Fitting a helical minibinder to an acidic face of an AAA family ATPase

The site on this AAA family ATPase from Pseudactinotalea mixes two kinds of chemistry. Its helices expose valine, leucine and alanine side chains, with several carboxylates and an arginine around them. A binder has to cover the nonpolar surface while leaving those charges either solvated or paired.

The target sequence is: MQMRYVLGAPGVGKSTVLPLLTERLPGWVVLDWDWLMPAAMGLAGRPVREHQELWQPYAELVRSVLSGLGSVPVLLATVCTPQELDPGQGWPTGEWLLLDCDDEERVRRLSSRGGPEAGVLAALADAAEYRALGLPCIDTGRRDVAEVLDAVAVWARPQTMPADRA

The starting binder, 75 residues long, is: SEEKERAKEEAFEEYVHRLEGIAEDYARVMRELREFRRTGGGDMTEEEYEAEIRRIEAQAEELYEEYKAVQAELA

Computed backbone of the complex, before any changes:
């Protein structure tokens, strides 16, 4: 399986970019970590995000989807780190990308949505944690959506070429 | 005016800087909570375990109230 992981804290623009990315990556399956959350809430009888005991079972649901995809190339947008989705835990080995924006832009975006105020602190904390991982990064605060899509698509495609090709 | 817009941007930058400090403390508190739940509190009684959870959660609530106070100053 050709696997690509895209990490990004809330406020970075993943939800805007992800639905459009399929057009830039024909033949790829593009998935969002969060897509199963409403169904998982229905099955569990309570929200996954607020109940830490559900986090591992939820991760297993997502991994089960991946195991069903065979050899098709996959891009998964996630909030889980490479340590949490470790190949030693049964996750496909793949390349990781961080989508990021500076804290001022993140606060601006989150405040304009009118979402839960507690989420801003968590998003800032997550963003700082993800920056420390040393991943390749695309800044979404200084690029429009088309520029972000193009950059992600260029990164996602196989990069291996013999060094002596002209 | 441009002077008024610059003053607003500077105030916003200071607001975000203050939020960054609160978020660092919040991350520490939430990491402590996760680690405590993961270890199960060792030899604690059930009452001691639940009291410690409430203590850590109260710290997170204080940081949220600090965030709200800082947000209210941005007017």
């Amino acid at each position: 399986m050709q696997m690509r992981y895209v990490l990004g804290a809330p406020g970075v623009g993943k939800s805007t970019v992800l639905p459009l990315l399929t057009e830039r990556l024909p033949g790829w399956v593009v998935l969002d970590w969060d897509w199963l959350m409403p169904a998982a809430m229905g099955l569990a009888g309570r929200p996954v995000r607020e109940h830490q005991e559900l986090w591992q079972p939820y991760a297993e649901l997502v991994r089960s989807v991946l195991s069903g995809l065979g050899s098709v190339p996959v891009l998964l947008a996630t909030v889980c780190t490479p340590q949490e989705l470790d190949p030693g835990q049964g996750w496909p080995t793949g390349e990781w990308l961080l989508l990021d924006c500076d804290d001022e832009e993140r606060v601006r975006r989150l405040s304009s949505r009118g979402g839960p105020e507690a989420g801003v602190l968590a998003a800032l904390a997550d963003a700082a944690e993800y920056r420390a991982l040393g991943l390749p990064c695309i800044d979404t605060g200084r690029r429009d959506v088309a520029e972000v899509l193009d950059a992600v698509a260029v990164w996602a495609r196989p990069q291996t070429m013999p060094a002596d090709r002209a | 005016s441009e002077e008024k817009e610059r003053a607003k941007e500077e105030a916003f930058e200071e607001y975000v800087h203050r939020l960054e400090g609160i978020a660092e403390d919040y991350a520490r508190v939430m990491r402590e909570l996760r680690e405590f739940r993961r270890t199960g509190g060792g030899d604690m009684t059930e009452e001691e375990y639940e009291a410690e959870i409430r203590r850590i959660e109260a710290q997170a609530e204080e940081l949220y109230e600090e965030y709200k106070a800082v947000q209210a100053e941005l007017a």

All the structures and binding changes here are computed predictions, and none has been measured.

In the starting model, the binder's first helix lays Phe12, Val16 and Leu19 around target Val107, then Ile22, Ala23, Tyr26 and Ala27 along the target stretch from Leu121 to Ala125. Binder Glu9 pairs with target Arg108, but it also lies near target Glu104, as does binder Glu13, and binder Glu20 sits against target Asp103. The second helix adds Tyr64 and Tyr67 near target Glu117. Each mutant is made from the best design so far, the incumbent, and compared with it.

Following V16T and E20F, the complex is predicted to be far less stable. Binder Val16 had rested against target Asp103, Glu104 and Val107, and the mutant cannot be placed with confidence. Threonine brings a hydroxyl into that contact, while phenylalanine puts a large ring beside the target's aspartate. Either might outweigh the benefit of removing a repulsive charge.

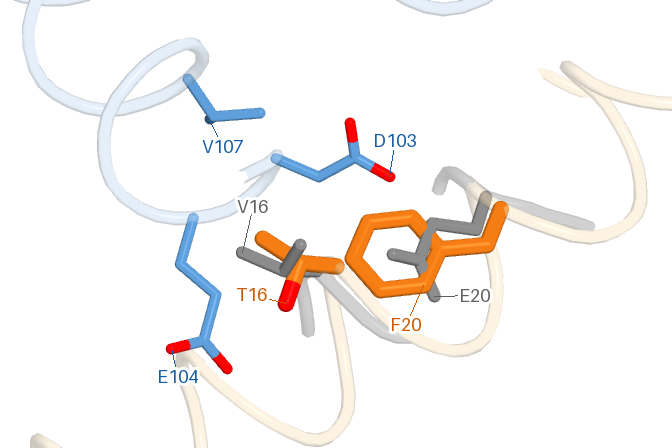
V16T and E20F are shown with old side chains in gray, new ones in orange, and target Asp103, Glu104 and Val107 in blue. Dashes in these pictures mark polar contacts in a single prediction; the discussion ignores those that don't recur across predictions.

Per the model, binding after V16N and L63Y drops steeply. Binder Asn16 donates a hydrogen bond to the backbone of target Glu104 but gives up target Val107, and binder Phe12 comes off target Val107 and Arg108. Binder position 63 only grazes target Leu121 with either side chain. New contacts form elsewhere, including a salt bridge from binder Arg31 to target Glu129, but they apparently cannot replace the packing around Val107.

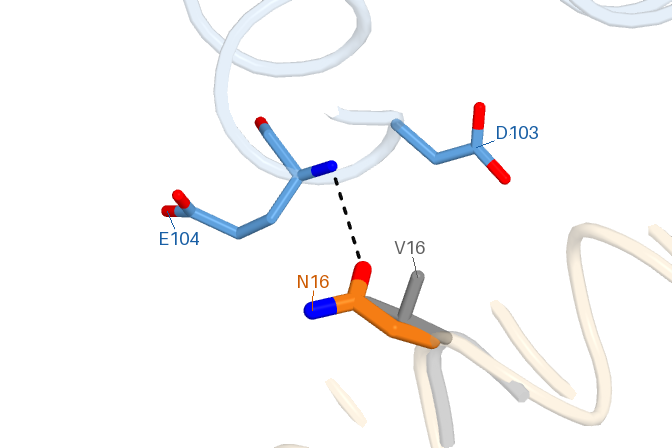
V16N is shown beside target Asp103 and Glu104, with the old binder laid onto the new pose.

With E13K and Y64E, the binder is expected to rank above the incumbent. Binder Lys13 now lies against target Glu104, where two acids had faced each other. Binder Glu64 abandons the tyrosine's contacts with target Glu117 and Ala118 and just brushes Leu121. Relief of repulsion at position 13 is the natural explanation, though the swaps are not separated. Both are carried forward.

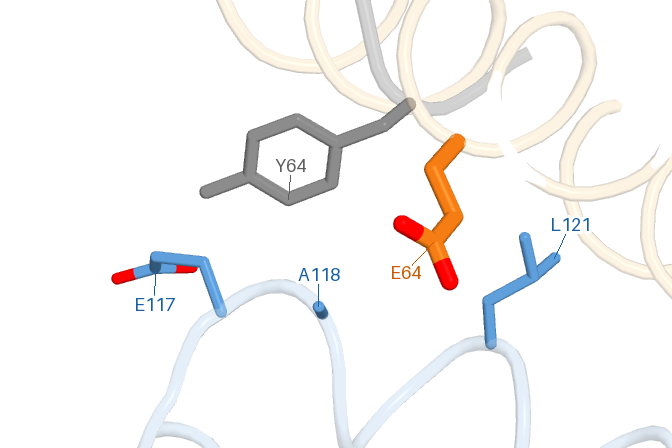
Y64E is shown with target Glu117, Ala118 and Leu121.

Following E9V, A27V and Y67F, the modelled complex is much less stable. It has no reliable pose, and there are three plausible causes. Binder Val9 cannot form the salt bridge to target Arg108, and binder Val27 adds bulk where alanine met target Ala125. Binder Phe67 lacks the hydroxyl with which tyrosine, in the incumbent, can bond to the backbone of target Glu117.

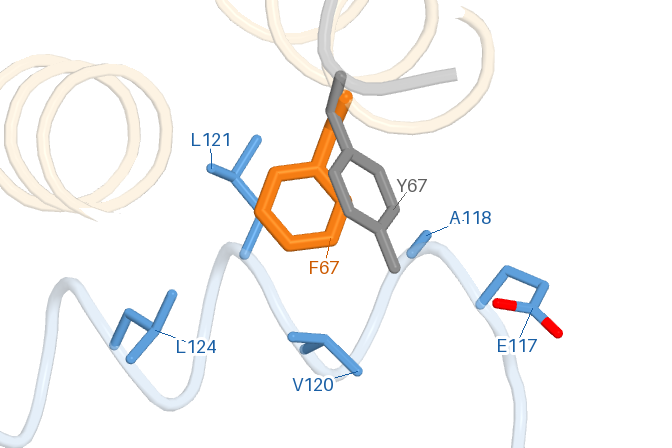
Y67F is laid onto the earlier design's pose, among target Glu117, Val120, Leu121 and Leu124.

Computed binding after E9M and A27M moves sharply downward. Again the model settles on no arrangement. Methionine is more flexible than valine, yet it too leaves target Arg108 without its acidic partner and needs more room than alanine opposite target Ala125. Because these two binder positions change together both times, lost charge pairing cannot be told from crowding.

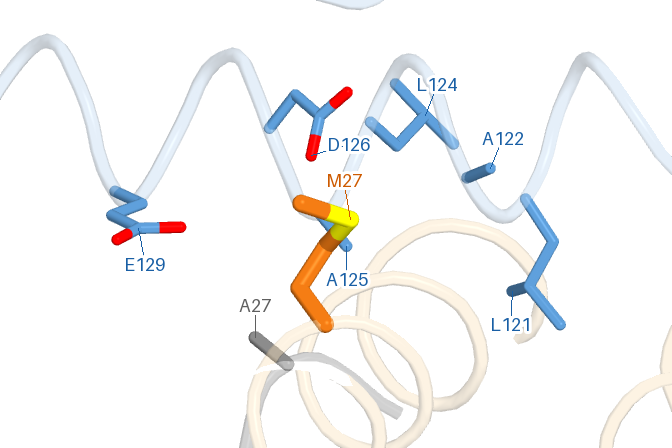
A27M is laid onto the earlier design's pose, near target Leu124, Ala125 and Glu129.

With F12Q and L19I, the binder is predicted to fall far below the incumbent. The ring of binder Phe12 had spanned target Glu104, Val107 and Arg108, whereas glutamine scarcely reaches Val107. Binder Ile19 meets target Leu124 as the leucine did. The contacts therefore point to the missing ring, although a cost from the branched isoleucine cannot be excluded.

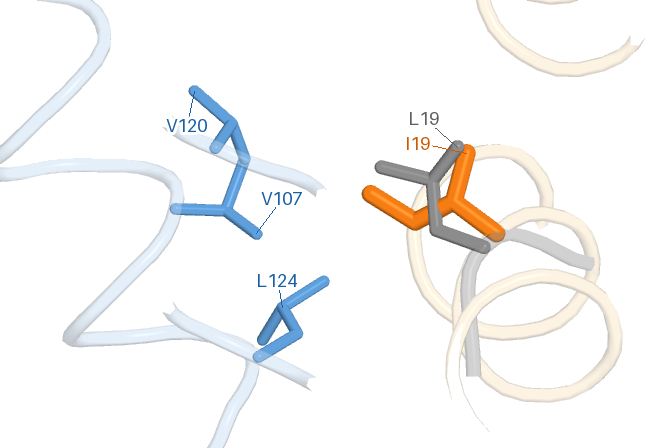
L19I is shown with target Val107, Val120 and Leu124.

Following F12T and E64R, the predicted complex loses a great deal of stability. Binder Thr12 keeps only a glancing contact with target Glu104. Binder Arg64 settles against target Glu117 and Ala118, while binder Lys68 reaches Glu117 and binder Ala23 reaches target Leu121. Those additions look reasonable, which suggests that the damage comes from a threonine too short to cover the surface beneath Phe12.

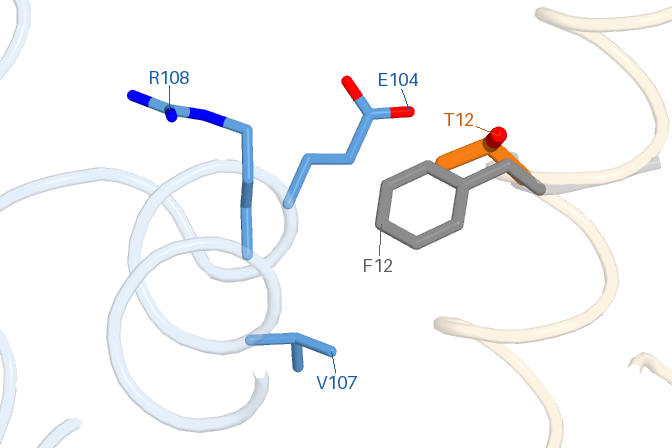
F12T is shown with target Glu104, Val107 and Arg108.

Per the model, binding after R31V and K68L moves upward. Neither old side chain had a persistent contact in the incumbent. Now binder Val31 rests on target Glu129, and binder Leu68 skims target Glu117. In addition, binder Tyr26 reaches target Ala125 and binder Arg34 forms a salt bridge with target Glu84. Nonpolar side chains can lie along a glutamate's methylene groups, and they may help their neighbours seat here. Both swaps join the incumbent.

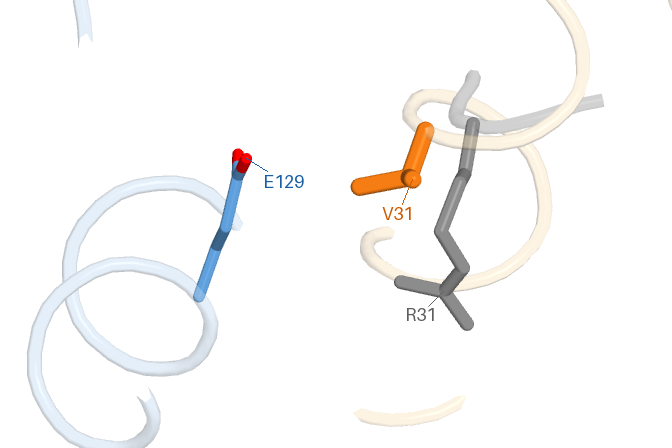
R31V is shown beside target Glu129.

With E24W, R38Y and L63Y, the mutant is expected to rank far beneath the incumbent. All three binder positions had been peripheral, with Glu24 near target Ala128, Arg38 near target Gln83 and Gln89, and Leu63 near target Leu121. The model now finds no dependable pose. Three large rings may be hard to accommodate at the rim, but such faint contacts do not explain so large a loss.

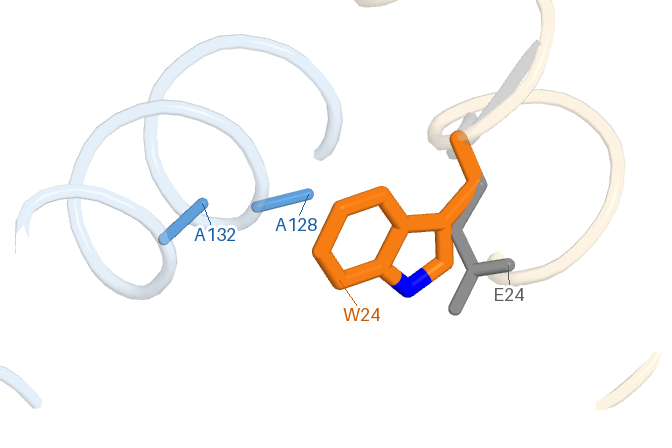
E24W is shown with target Ala128 and Ala132.

Following R34A and L68Y, the complex is computed to be far less stable. Binder Arg34 had bridged to both Glu84 and Glu129 of the target. The mutant docks differently, with binder Ala34 against target Gly27 and Trp28 and a main-chain hydrogen bond to that glycine, while binder Tyr68 finds no lasting partner. Losing the arginine plausibly removes an anchor for the original orientation.

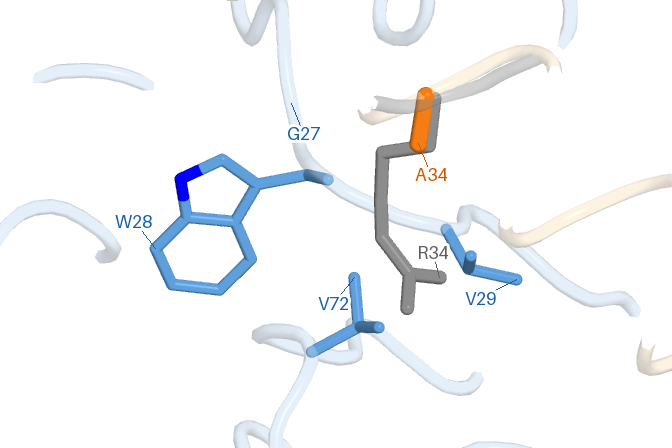
R34A is shown near target Gly27, Trp28, Val29 and Val72, with the old binder laid onto the new pose.

Predicted binding after E20N and R34Y falls a long way. No trustworthy pose remains. Binder Asn20 should ease the repulsion with target Asp103, but binder Tyr34 cannot supply a positive charge to target Glu84 and Glu129. The lost salt bridges are the likelier cause, though asparagine is also a poorer helix former than glutamate.

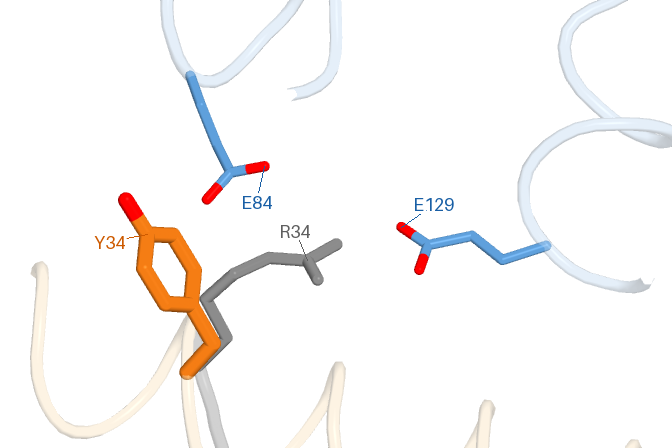
R34Y is laid onto the earlier design's pose, beside target Glu84 and Glu129.

With E9D and R37L, the model places the binder far below the incumbent. Binder Asp9 keeps the charge but is one methylene shorter, and the salt bridge to target Arg108 disappears. Binder Leu37 likewise loses the arginine's contact with target Gln52. Reach may matter at either position, as neither replacement stays in touch with the target.

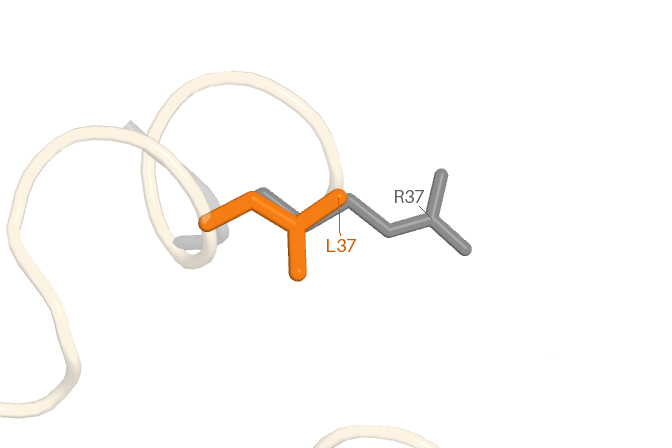
R37L is shown with the old binder laid onto the new pose and no target residue close enough to draw.

Following F12L and A23S, the modelled complex is much weaker. Binder Leu12 retains target Arg108 but loses Glu104 and Val107, and binder Tyr15 takes up contact with that valine. Binder Ser23 keeps target Leu124 and lets go of Ala125, while binder Arg34 parts from target Glu84. Hydrophobicity alone may be insufficient at position 12, although a serine hydroxyl on the nonpolar patch could also be costly.

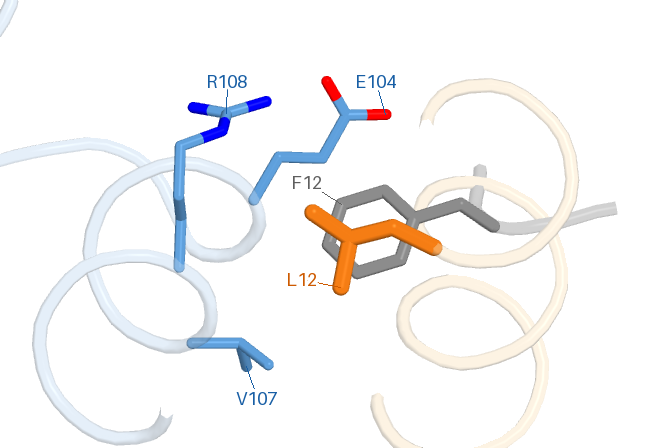
F12L is shown with target Glu104, Val107 and Arg108.

Per the model, binding after E24M and Y67F declines sharply. The mutant's placement is uncertain. Binder Tyr67 had lain against target Glu117 and Leu121 and bonded to the Glu117 backbone, whereas binder Glu24 hardly met the target. Both Phe67 mutants fare badly, which casts suspicion on the missing hydroxyl, but so do both mutants that replace Glu24.

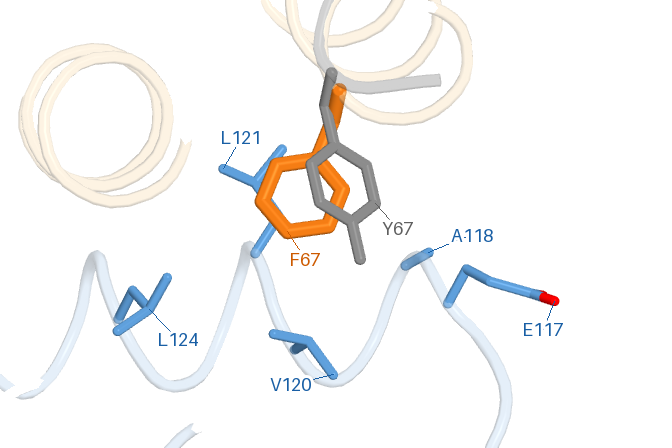
Y67F is laid onto the earlier design's pose, with target Glu117, Ala118, Val120 and Leu121.

With V16I and R34Y, the binder is predicted to trail the incumbent by a wide margin. It too lacks a convincing pose. Binder Ile16 adds a carbon where valine already fitted against target Asp103, Glu104 and Val107, and binder Tyr34 again forfeits the salt bridges. Since the other mutants lacking Arg34 also rank poorly, this says little about isoleucine itself.

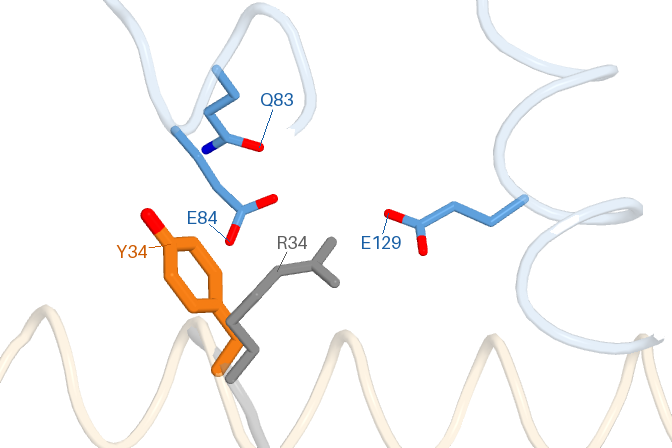
R34Y is laid onto the earlier design's pose, near target Gln83, Glu84 and Glu129.

Following E3L, L19A and L74Y, the complex is predicted to be more stable. Binder positions 3 and 74 have no sustained contact before or after, and binder Ala19 only grazes target Leu124, on which the leucine had rested. Binder Tyr67 gains contact with target Val120 and loses its hydrogen bond to target Glu117, so that bond appears dispensable. The smaller residue at 19 may let the ring resettle, but the contacts do not clearly account for the gain. All three swaps are kept.

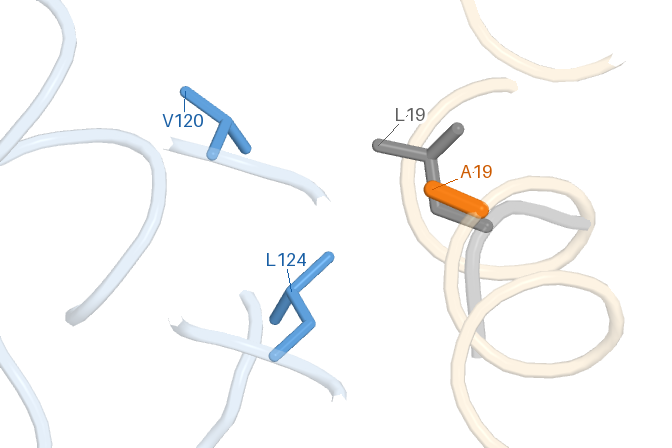
L19A is shown with target Val120 and Leu124.

That mutant is the best design overall, and it is predicted to bind far better than the start. It carries E3L, E13K, L19A, R31V, Y64E, K68L and L74Y, and its interface is modelled with confidence.

Its sequence is: SELKERAKEEAFKEYVHRAEGIAEDYARVMVELREFRRTGGGDMTEEEYEAEIRRIEAQAEELEEEYLAVQAEYA

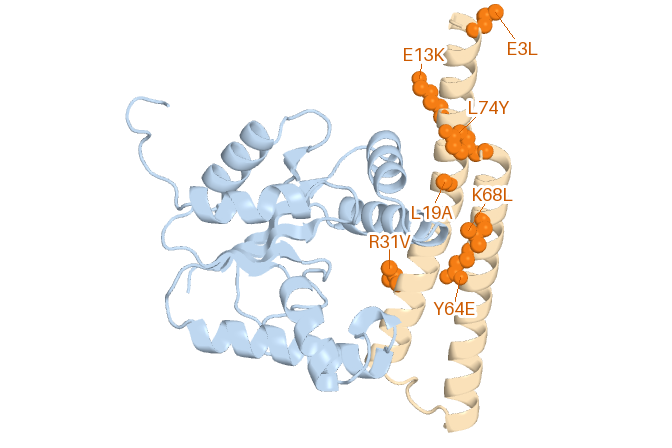
The whole final complex is shown with the target in pale blue, the binder in pale orange, and side chains that differ from the start as orange spheres.

What this target wants has to be inferred, because every mutant combines swaps. The predictions favor a nonpolar core, with the broad ring of binder Phe12 and a compact Val16 covering target Val107 and its charged neighbours. Binder Ile22, Tyr26 and Tyr67 gather on target Leu121, and the small Ala23 and Ala27 fit against target Ala125. Alanine is enough at binder position 19, while binder Val31 and Leu68 lie along target Glu129 and Glu117.

Around that core, the predictions favor long, positive side chains: binder Lys13 by target Glu104, binder Arg34 between target Glu84 and Glu129, and binder Arg37 at target Gln52. Binder Glu9 is worth keeping, since every mutant that replaces it ranks poorly, even though its salt bridge is not among the final contacts. The changes to avoid, on this computed evidence, are a smaller side chain at binder position 12, polar groups at 16 or 23, extra bulk at 27, loss of the charge at 34, phenylalanine at 67, and several large aromatics added at the rim together.